Client: The target is small ribosomal subunit protein cS23 from Mesostigma viride: MNIFIKQNSSTVKRRYPLQKFVLKFLWLEKNLAVTVDQVTNRGNSPITEYFFWPRKDAWEELKDALANKPWISYDESIALLNQTTDVINYWQEDEKKPSLSEAQAKFPNCIFTDKFANCLYEN

The starting design is an antibody Fv: VH: QVQLVQSGAEVKKPGSSVKVSCKASGYKFKKYSISWVRQAPGQGLEWMGRIMLILGRANYAQKFQGRVTITADKSTSTAYMELSSLRSEDTAVYYCARNLNYYIISGQLAYWGQGTTVTVSS VL: QSVLTQPPSASGTPGQRVTISCSGSSSNLGKASFNWYQQLPGTAPKLLIYDNNKRARGVPDRFSGSKSGTSASLAISGLQSEDEADYYCAASDWRDLLVVFGGGIKLTVL

Structure prediction before any mutation:
């Protein structure tokens, strides 16, 4: 059930949905974690677990997870991985990490959170 | 005006190491991966490995795993390839090459250095 | 473990259309992206074709690429004397992060 709404010049409206997949990041002081959700008209549905950086190689783990999903196209997988690279670089480039609001402003097509609410961090 | 300028020719003894440099200009250095490709006299192209500068990670062809190290210095916009335990079969022209687009995992080598001749002889 | 095989040589006359082949040995190459490089004598390689069929900037449209399964082809129409060069196919796959070159083919223009 996909609803495509075309934006026009007389009304400033967002297209819904704008993208099939969205990256989510857990924005922590010593680690960054990444996952991919599938976007639907009823909300987002996770399609991978969270992968941690730099404690683990989240980029390679995400690459392997996407490679095992044949219904995700080549172009979509490349776009997701390139975006993950940009966010990892932004998170690690300076000793003082950017704030959550700064990250969200720089990457408006990604979702950022600093809490792993109601879940054990290591599970 | 992307430009990759490599260090000069080298003559090396068997068992030694060589480190070739590749100075990049005309683009944002860390945004694109750099590969190293070699070509022995009269032979074909051989991909050795790449560095993804943003992540600071390198990966190598199986043939060179353990002998090749690819690094970069972001402050000088220079990539390096070091090959150890040299043999006469390592006599070749060594090229650095930059990816075409901002796809750090693709192997579309659009911009090439001039090549560096490394001769391994006793 | 992927291997790309090219014939060692090919020839043609000016004005002809020639097709240069590249055969892959592994089923994993069915999902790979194929690229083509031209190397003139004494020079660095030049990217001609990327993503199977896209021409690099400045490459004439008489060069075209295609992919079929694990194999790729480079076609050169209206062959010219300056097309005399070595041609390499290469395959890359984001899944294993490797690039593999074919052995190359020397094209002679008679």
């Amino acid at each position: 059930m996909n609803i495509f709404i075309k934006q026009n010049s007389s009304t400033v409206k967002r297209r819904y949905p704008l993208q099939k997949f969205v990256l989510k990041f857990l924005w922590l002081e010593k680690n960054l974690a990444v996952t991919v959700d599938q976007v639907t008209n009823r909300g987002n549905s996770p399609i991978t677990e969270y992968f941690f950086w730099p404690r683990k190689d989240a980029w390679e783990e995400l690459k392997d997870a996407l490679a095992n999903k044949p219904w995700i196209s080549y172009d979509e997988s490349i776009a997701l991985l390139n975006q993950t690279t940009d966010v990892i670089n932004y998170w690690q480039e300076d000793e003082k990490k950017p704030s959550l609001s700064e990250a969200q402003a720089k990457f408006p097509n990604c979702i950022f959170t600093d809490k792993f609410a109601n879940c054990l961090y290591e599970n | 005006q992307v430009q990759l300028v490599q260090s000069g020719a080298e003559v090396k003894k068997p068992g030694s190491s060589v480190k070739v440099s590749c100075k990049a200009s005309g683009y944002k250095f860390k945004k694109y991966s750099i590969s190293w490709v070699r070509q022995a006299p009269g032979q074909g192209l051989e991909w050795m490995g790449r560095i993804m500068l943003i992540l600071g990670r390198a990966n190598y062809a199986q043939k060179f795993q353990g002998r090749v190290t690819i690094t970069a210095d972001k402050s000088t916009s220079t990539a390096y390839m070091e090959l150890s335990s040299l043999r006469s079969e390592d006599t070749a022209v060594y090229y650095c090459a930059r990816n075409l687009n901002y796809y750090i995992i693709s192997g579309q080598l659009a911009y090439w250095g001039q090549g560096t001749t490394v001769t391994v002889s006793s | 473990q992927s291997v790309l095989t090219q014939p060692p040589s090919a020839s043609g006359t000016p004005g002809q259309r020639v097709t240069i082949s590249c055969s892959g040995s592994s089923s994993n190459l069915g999902k790979a992206s194929f690229n083509w490089y031209q190397q003139l004598p004494g020079t660095a390689p030049k990217l001609l074709i990327y993503d199977n069929n896209k021409r690099a900037r400045g490459v004439p449209d008489r060069f075209s690429g295609s992919k079929s399964g694990t194999s790729a082809s480079l076609a050169i129409s209206g062959l010219q004397s300056e097309d005399e060069a070595d041609y390499y196919c290469a395959a890359s796959d984001w899944r294993d992060l490797l690039v593999v070159f074919g052995g190359g083919i020397k094209l002679t223009v008679l």

How does it sit on the target?

Consultant: All structures and outcomes here are computed, and none is confirmed by experiment. Binder residues carry VH or VL, unprefixed residues are the target's, and numbering is sequential along each chain.

The Fv covers a mostly helical surface. VL Trp94 lies against target Lys63, Leu66, Ala67, Tyr74, Ser77, Ile78 and Leu81, while VH Leu55, VH Ile105 and VL Leu97 gather around target Trp59. VH Arg57 forms salt bridges with Asp57 and Glu60, and VH Lys30 with Glu93.

Client: What does the mutant VH p.Leu55Met + VH p.Arg57Phe + VL p.Trp94Tyr do?

Consultant: It is predicted to weaken binding, so the start remains the running best. No reliable pose emerges. VH Phe57 lacks the charge that pairs with target Asp57 and Glu60, VL Tyr94 offers a smaller ring, and VH Met55 puts a more flexible chain where leucine meets Trp53 and Trp59. Any of these could contribute.

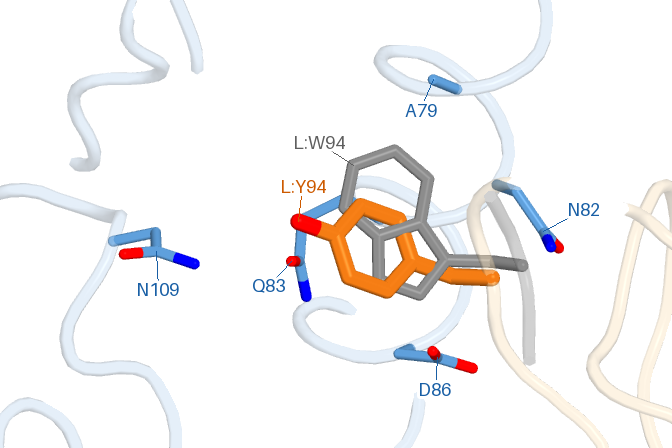
VL p.Trp94Tyr with the old binder overlaid on the new pose, showing the old side chain in gray, the new in orange, and target residues including Asn82, Gln83 and Asp86 in blue. Dashes in these pictures mark polar contacts in a single prediction; only those that persist from model to model count as bonds in the text.

Client: And VH p.Ile54Leu + VH p.Arg57Thr?

Consultant: That pair is computed to be unfavorable, and its placement is uncertain. VH Ile54 originally rests on target Thr85 and Asn89, and leucine keeps its hydrophobic character. Threonine cannot reproduce the salt bridges of VH Arg57, so in this background target Glu60 may be left without a charged partner.

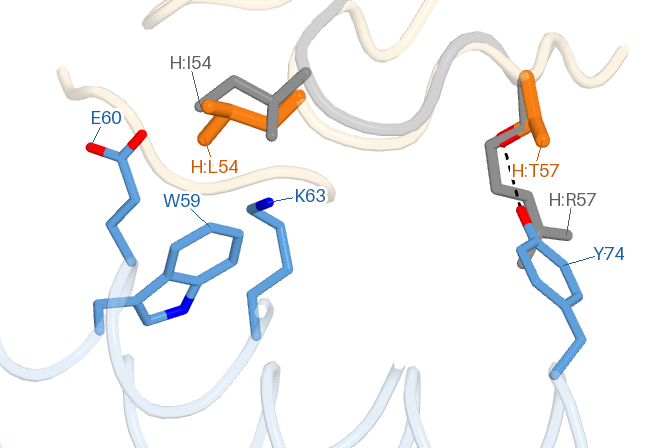
VH p.Ile54Leu + VH p.Arg57Thr with target Trp59, Glu60, Lys63 and Tyr74, the old binder overlaid on the new pose.

Client: What about VH p.Ile105Val + VL p.Trp94Tyr?

Consultant: It is predicted to destabilize the complex, though with some doubt, and is set aside. Both replacements shrink side chains that touch target Ile78 and Leu81. Looser packing is plausible, but there is no dependable pose to show it.

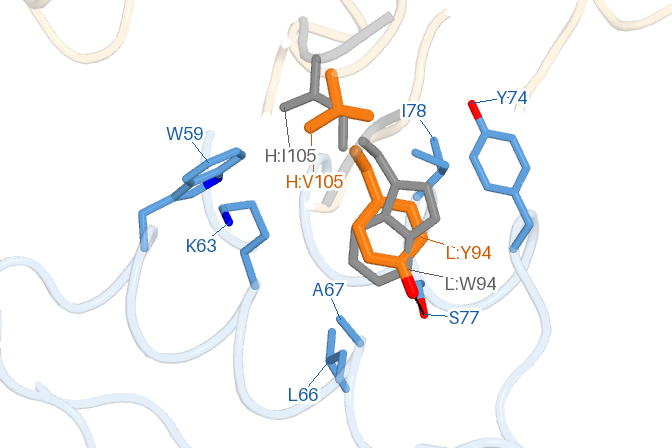
VH p.Ile105Val + VL p.Trp94Tyr with target Trp59, Lys63, Tyr74 and Ile78.

Client: How does VH p.Lys30His + VH p.Met52Lys fare?

Consultant: It is predicted to strengthen binding and becomes the running best. VH Met52 only grazes target Trp59, whereas VH Lys52 forms a salt bridge with Glu60. VH Arg57 releases Glu60, settles against Trp53 and Asp57, and hydrogen-bonds to the Pro54 backbone. VH His30 gives up the Glu93 bridge. Extra positive charge beside the acidic patch plausibly outweighs that loss, although neither replacement is seen alone.

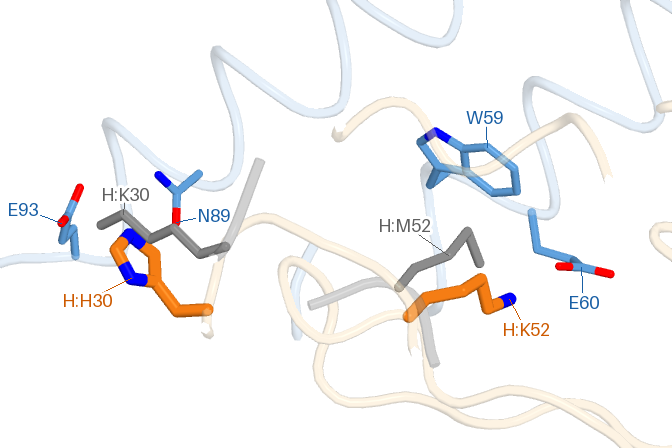
VH p.Lys30His + VH p.Met52Lys with target Trp59, Glu60, Asn89 and Glu93.

Client: On that background, what of VH p.Leu55Tyr + VH p.Tyr103Leu + VL p.Ser33Tyr?

Consultant: This mutant is computed to be strongly unfavorable, with no trustworthy pose. Tyrosine may be too bulky where VH Leu55 fits against target Trp53, Trp59 and Ile88, and VH Leu103 lacks a hydroxyl for hydrogen bonding to Asp86. VL Tyr33 adds bulk where serine makes no consistent contact.

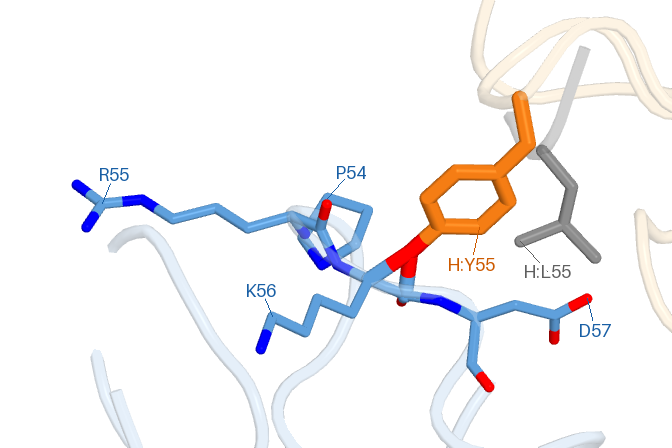
VH p.Leu55Tyr with target Pro54, Arg55, Lys56 and Asp57, the old binder overlaid on the new pose.

Client: And VH p.Tyr103Gly + VH p.Ile104Tyr + VL p.Trp94Leu?

Consultant: Together they are predicted to weaken binding. VH Tyr104 reaches beyond target Trp59 to Ile78, Leu81 and Asn82, but VH Gly103 loses Asp86, and VL Leu94 no longer reaches Leu66, Ile78 or Leu81. VH Arg50 also takes over the Glu60 bridge from VH Lys52. The new packing apparently cannot repay the losses.

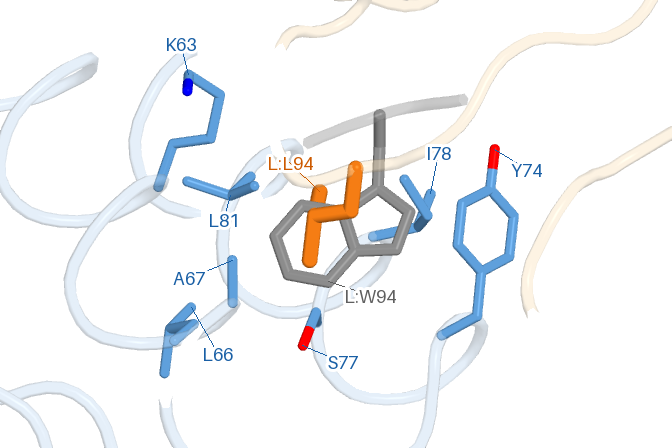
VL p.Trp94Leu with target Leu66, Tyr74, Ile78 and Leu81.

Client: What happens with VH p.His30Arg + VH p.Arg57Ile + VL p.Ser33His?

Consultant: It is predicted to destabilize the complex. VH Arg30 gains a hydrogen bond to target Asn89, and VL His33 meets Tyr74. VH Ile57 still touches Trp53 and Asp57 but loses the salt bridge and the bond to the Pro54 backbone. A purely hydrophobic neighbor probably suits Asp57 poorly.

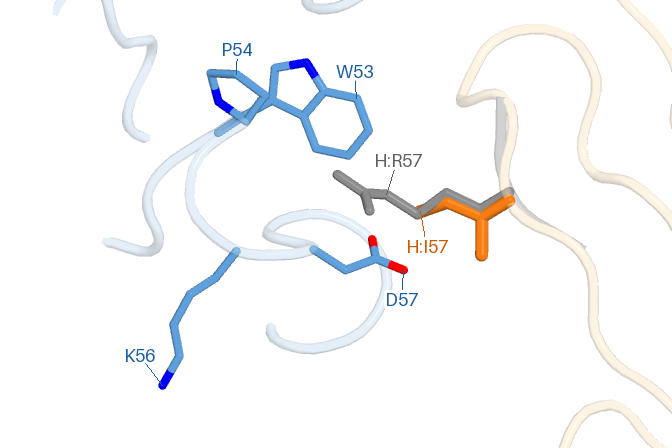
VH p.Arg57Ile with target Trp53, Pro54, Lys56 and Asp57.

Client: How about VH p.Tyr102His + VL p.Trp94Ala + VL p.Leu97Asp?

Consultant: That is predicted to weaken binding greatly, and no arrangement is convincing. VL Ala94 removes the broad ring spanning the target helices, while VL Asp97 introduces charge where leucine lies on Trp59 and Lys63. These seem likelier causes than the change to VH Tyr102, which only brushes Asp86.

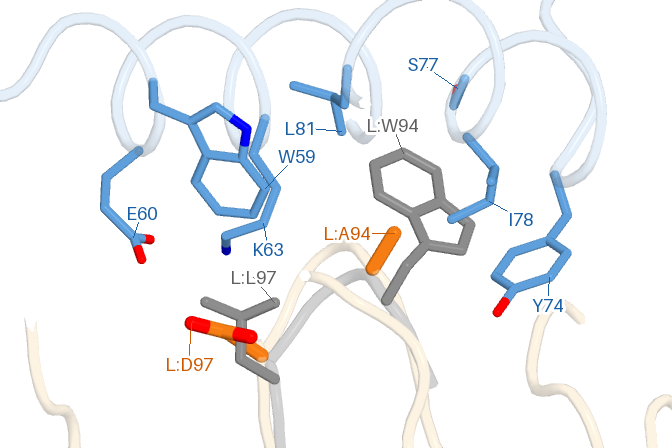
VL p.Trp94Ala + VL p.Leu97Asp with target Trp59, Lys63, Tyr74 and Leu81.

Client: And VH p.Ile54Thr + VH p.Leu55Val?

Consultant: The pair is computed to be unfavorable. The binder shifts: VH Thr54 leaves target Thr85 and Asn89 for Trp53, and VH Val55 trades Trp59 and Ile88 for Pro54 and Asp57. VH Arg57 loses Trp53 and Pro54. Larger hydrophobic side chains seem to hold this loop in place.

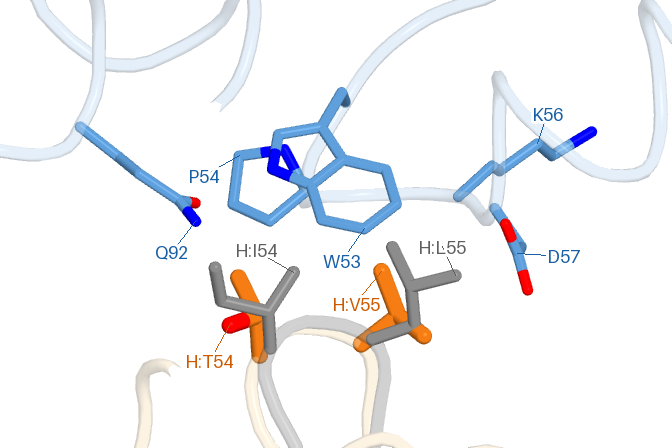
VH p.Ile54Thr + VH p.Leu55Val with target Trp53, Pro54, Asp57 and Gln92, the old binder overlaid on the new pose.

Client: What does VH p.Ile104Phe + VL p.Ser33Ile + VL p.Leu97Val do?

Consultant: It is predicted to destabilize the complex severely. VH Ile104 and VL Leu97 both touch target Trp59, so enlarging one and shortening the other may spoil the fit. Without a reliable pose, this and the role of VL Ile33 remain unclear.

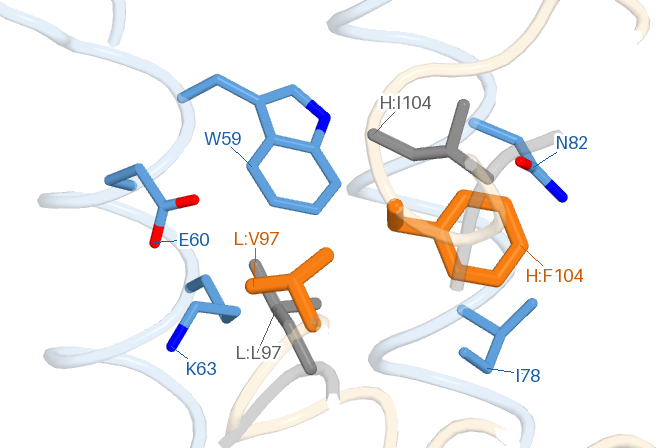
VH p.Ile104Phe + VL p.Leu97Val with target Trp59, Lys63, Ile78 and Asn82.

Client: What about VH p.Tyr102His + VH p.Tyr103Lys + VL p.Trp94Lys?

Consultant: This mutant is predicted to weaken binding. VH His102 stays marginal, and VH Lys103 keeps target Asn82 but loses Asp86 despite its complementary charge. VL Lys94 hydrogen-bonds to the backbones of Lys69 and Ile72, abandoning Leu66, Ile78 and Leu81. A slender, charged chain is probably poor cover for that hydrophobic patch.

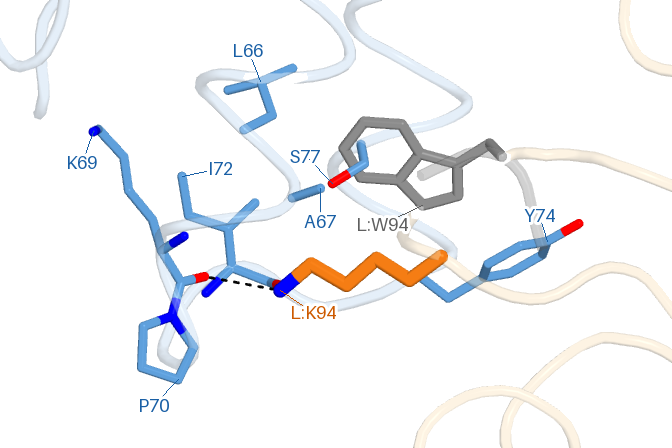
VL p.Trp94Lys with target Leu66, Lys69, Ile72 and Tyr74, the old binder overlaid on the new pose.

Client: And VH p.Lys52Arg + VH p.Arg57Tyr?

Consultant: It is computed to be unfavorable. VH Arg52 preserves the bridge to target Glu60. VH Tyr57 exchanges the Asp57 salt bridge for a hydrogen bond and loses Trp53 and Pro54. Elsewhere, VH Leu55 leaves Ile88 and VL Leu97 leaves Trp59, suggesting that the new shapes disturb the surrounding packing.

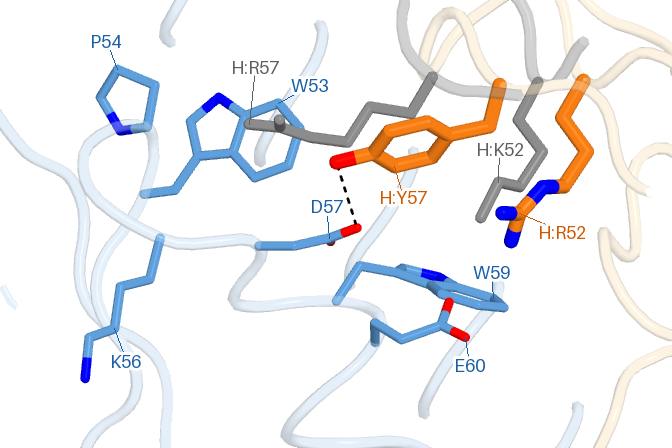
VH p.Lys52Arg + VH p.Arg57Tyr with target Trp53, Asp57, Trp59 and Glu60.

Client: How does VH p.Ile104Leu + VH p.Ile105Val + VL p.Trp94Tyr compare?

Consultant: It is predicted to destabilize the complex. VH Leu104 adds target Thr85, and VH Val105 swaps Leu81 for Tyr74. VL Tyr94 hydrogen-bonds to Ser77 and, through its backbone, Lys63, but misses Leu66, Ile78 and Leu81. Those polar gains seem not to make up for lost hydrophobic cover.

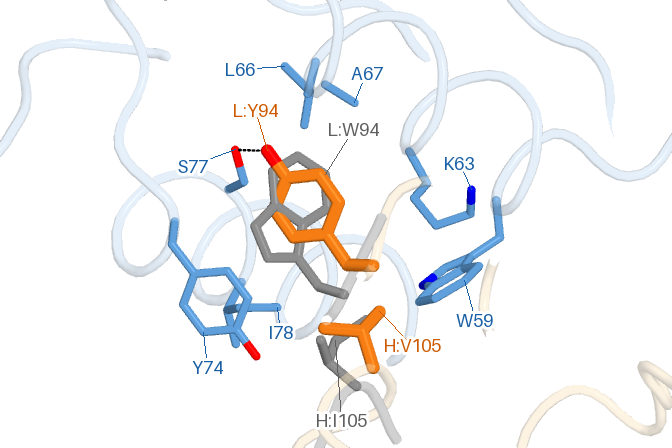
VH p.Ile105Val + VL p.Trp94Tyr with target Trp59, Leu66, Tyr74 and Ser77.

Client: What of VH p.Ile54Leu + VH p.Ile104Pro + VH p.Gly107Ile?

Consultant: It is predicted to stabilize the complex, and all three replacements enter the running best. VH Leu54 keeps target Asn89, lets go of Thr85 and gains a backbone hydrogen bond to Gln92. VH Pro104 retains Trp59 and adds Thr85. VH Tyr102 now engages Thr85 and Asp86, and VH Lys31 bridges to Glu93. Proline may steady its loop, but the credit cannot be divided, and VH Ile107, like the glycine before it, makes no lasting contact.

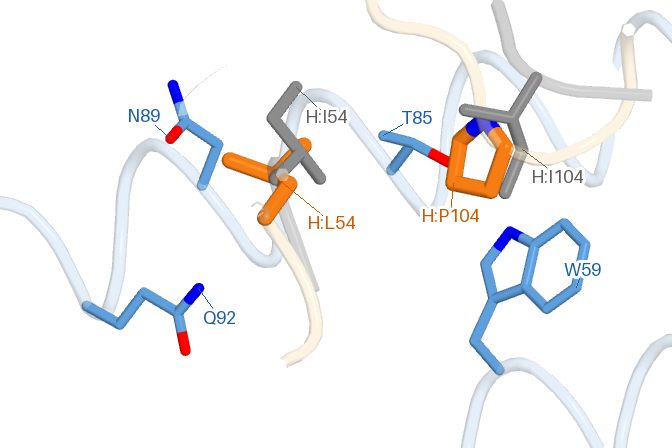
VH p.Ile54Leu + VH p.Ile104Pro with target Trp59, Thr85, Asn89 and Gln92.

Client: From there, what does VH p.Arg57Thr + VH p.Asn99Asp + VH p.Ile105Val do?

Consultant: It is computed to be favorable and becomes the running best. VH Thr57 replaces the salt bridge to target Asp57 with a hydrogen bond, and VH Val105 adds Leu81 to Trp59 and Ile78. VH position 99 has no steady contact either way, so contacts cannot explain its role. VH Thr57 and VH Val105 both appear in earlier unfavorable mutants, so context seems to matter: VH Lys52 now serves Glu60, and VL Trp94 is intact.

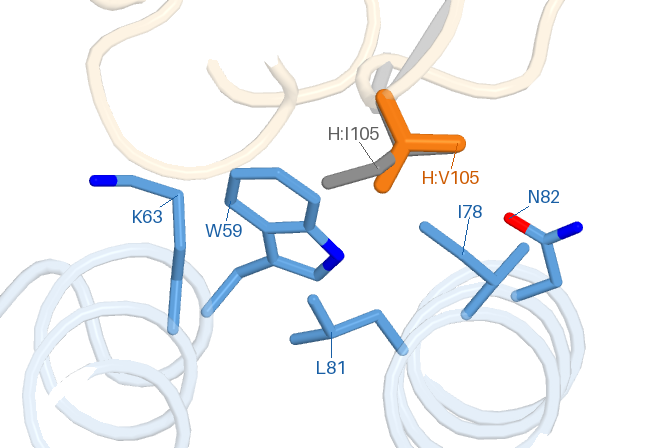
VH p.Ile105Val with target Trp59, Ile78 and Leu81.

Client: And VH p.Tyr103Asn + VH p.Pro104Asp?

Consultant: That pair is predicted to weaken binding sharply. VH Tyr103 lies across target Asn82, Thr85 and Asp86, whereas asparagine merely skims Ile78 and Asn82. VH Asp104 gains hydrogen bonds to Asn82 and Thr85 but places a charge against Trp59, which is probably costly. The bridges to Glu60 and Glu93 also disappear.

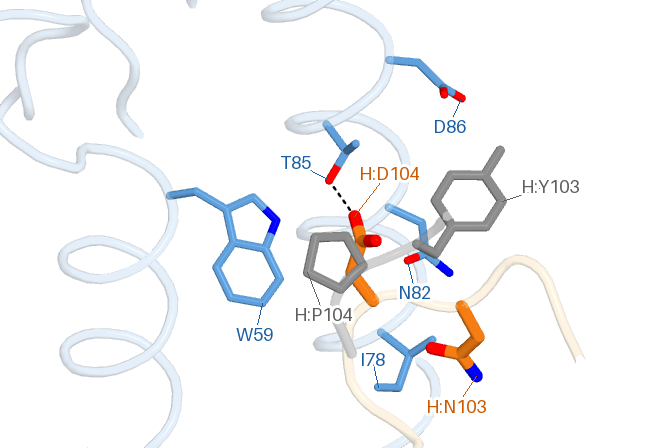
VH p.Tyr103Asn + VH p.Pro104Asp with target Trp59, Asn82, Thr85 and Asp86.

Client: What about VH p.Lys31Arg + VH p.Thr57Tyr + VL p.Asp96Glu?

Consultant: It is computed to be strongly unfavorable. VH Arg31 keeps the target Glu93 bridge and adds Asn89. VH Tyr57 gains Trp53 but loses the hydrogen bond to Asp57. VL Glu96 drops a faint contact with Lys63, and VL Trp94 loses Leu66. These modest changes do not explain so large an effect.

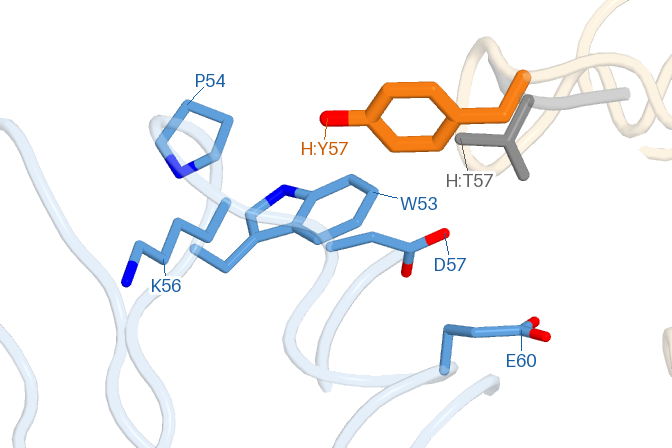
VH p.Thr57Tyr with target Trp53, Asp57 and Glu60.

Client: Which design is best overall?

Consultant: The one carrying VH p.Lys30His + VH p.Met52Lys + VH p.Ile54Leu + VH p.Arg57Thr + VH p.Asn99Asp + VH p.Ile104Pro + VH p.Ile105Val + VH p.Gly107Ile. This set is predicted to strengthen binding greatly over the start, with moderate confidence in the modelled interface.

Its sequence is: VH: QVQLVQSGAEVKKPGSSVKVSCKASGYKFHKYSISWVRQAPGQGLEWMGRIKLLLGTANYAQKFQGRVTITADKSTSTAYMELSSLRSEDTAVYYCARDLNYYPVSIQLAYWGQGTTVTVSS VL: QSVLTQPPSASGTPGQRVTISCSGSSSNLGKASFNWYQQLPGTAPKLLIYDNNKRARGVPDRFSGSKSGTSASLAISGLQSEDEADYYCAASDWRDLLVVFGGGIKLTVL

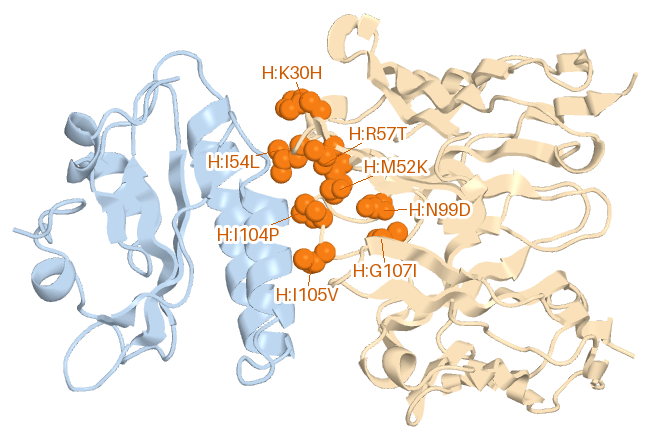
The whole final complex, with the target pale blue, the binder pale orange, and side chains that differ from the start as orange spheres.

Client: So what does this target want from a binder?

Consultant: The predictions favor a closely fitted hydrophobic center. That means tryptophan at VL 94 over target Leu66, Tyr74, Ile78 and Leu81, with VH Leu55, VH Pro104, VH Val105 and VL Leu97 around Trp59. Beside it, they favor VH Leu54 against Thr85 and Asn89, and tyrosines at VH 102 and VH 103 that both pack and hydrogen-bond to Asp86. The acidic rim suits VH Lys31 at Glu93, VH Lys52 at Glu60 and, with Glu60 paired, the small polar VH Thr57 at Asp57.

They disfavor mutants that shrink VL Trp94, replace VH Leu55 or VH Tyr103, put acids at VH 104 or VL 97, or place aromatic or purely hydrophobic side chains at VH 57. Every mutant combines replacements, so each single-position preference remains an inference.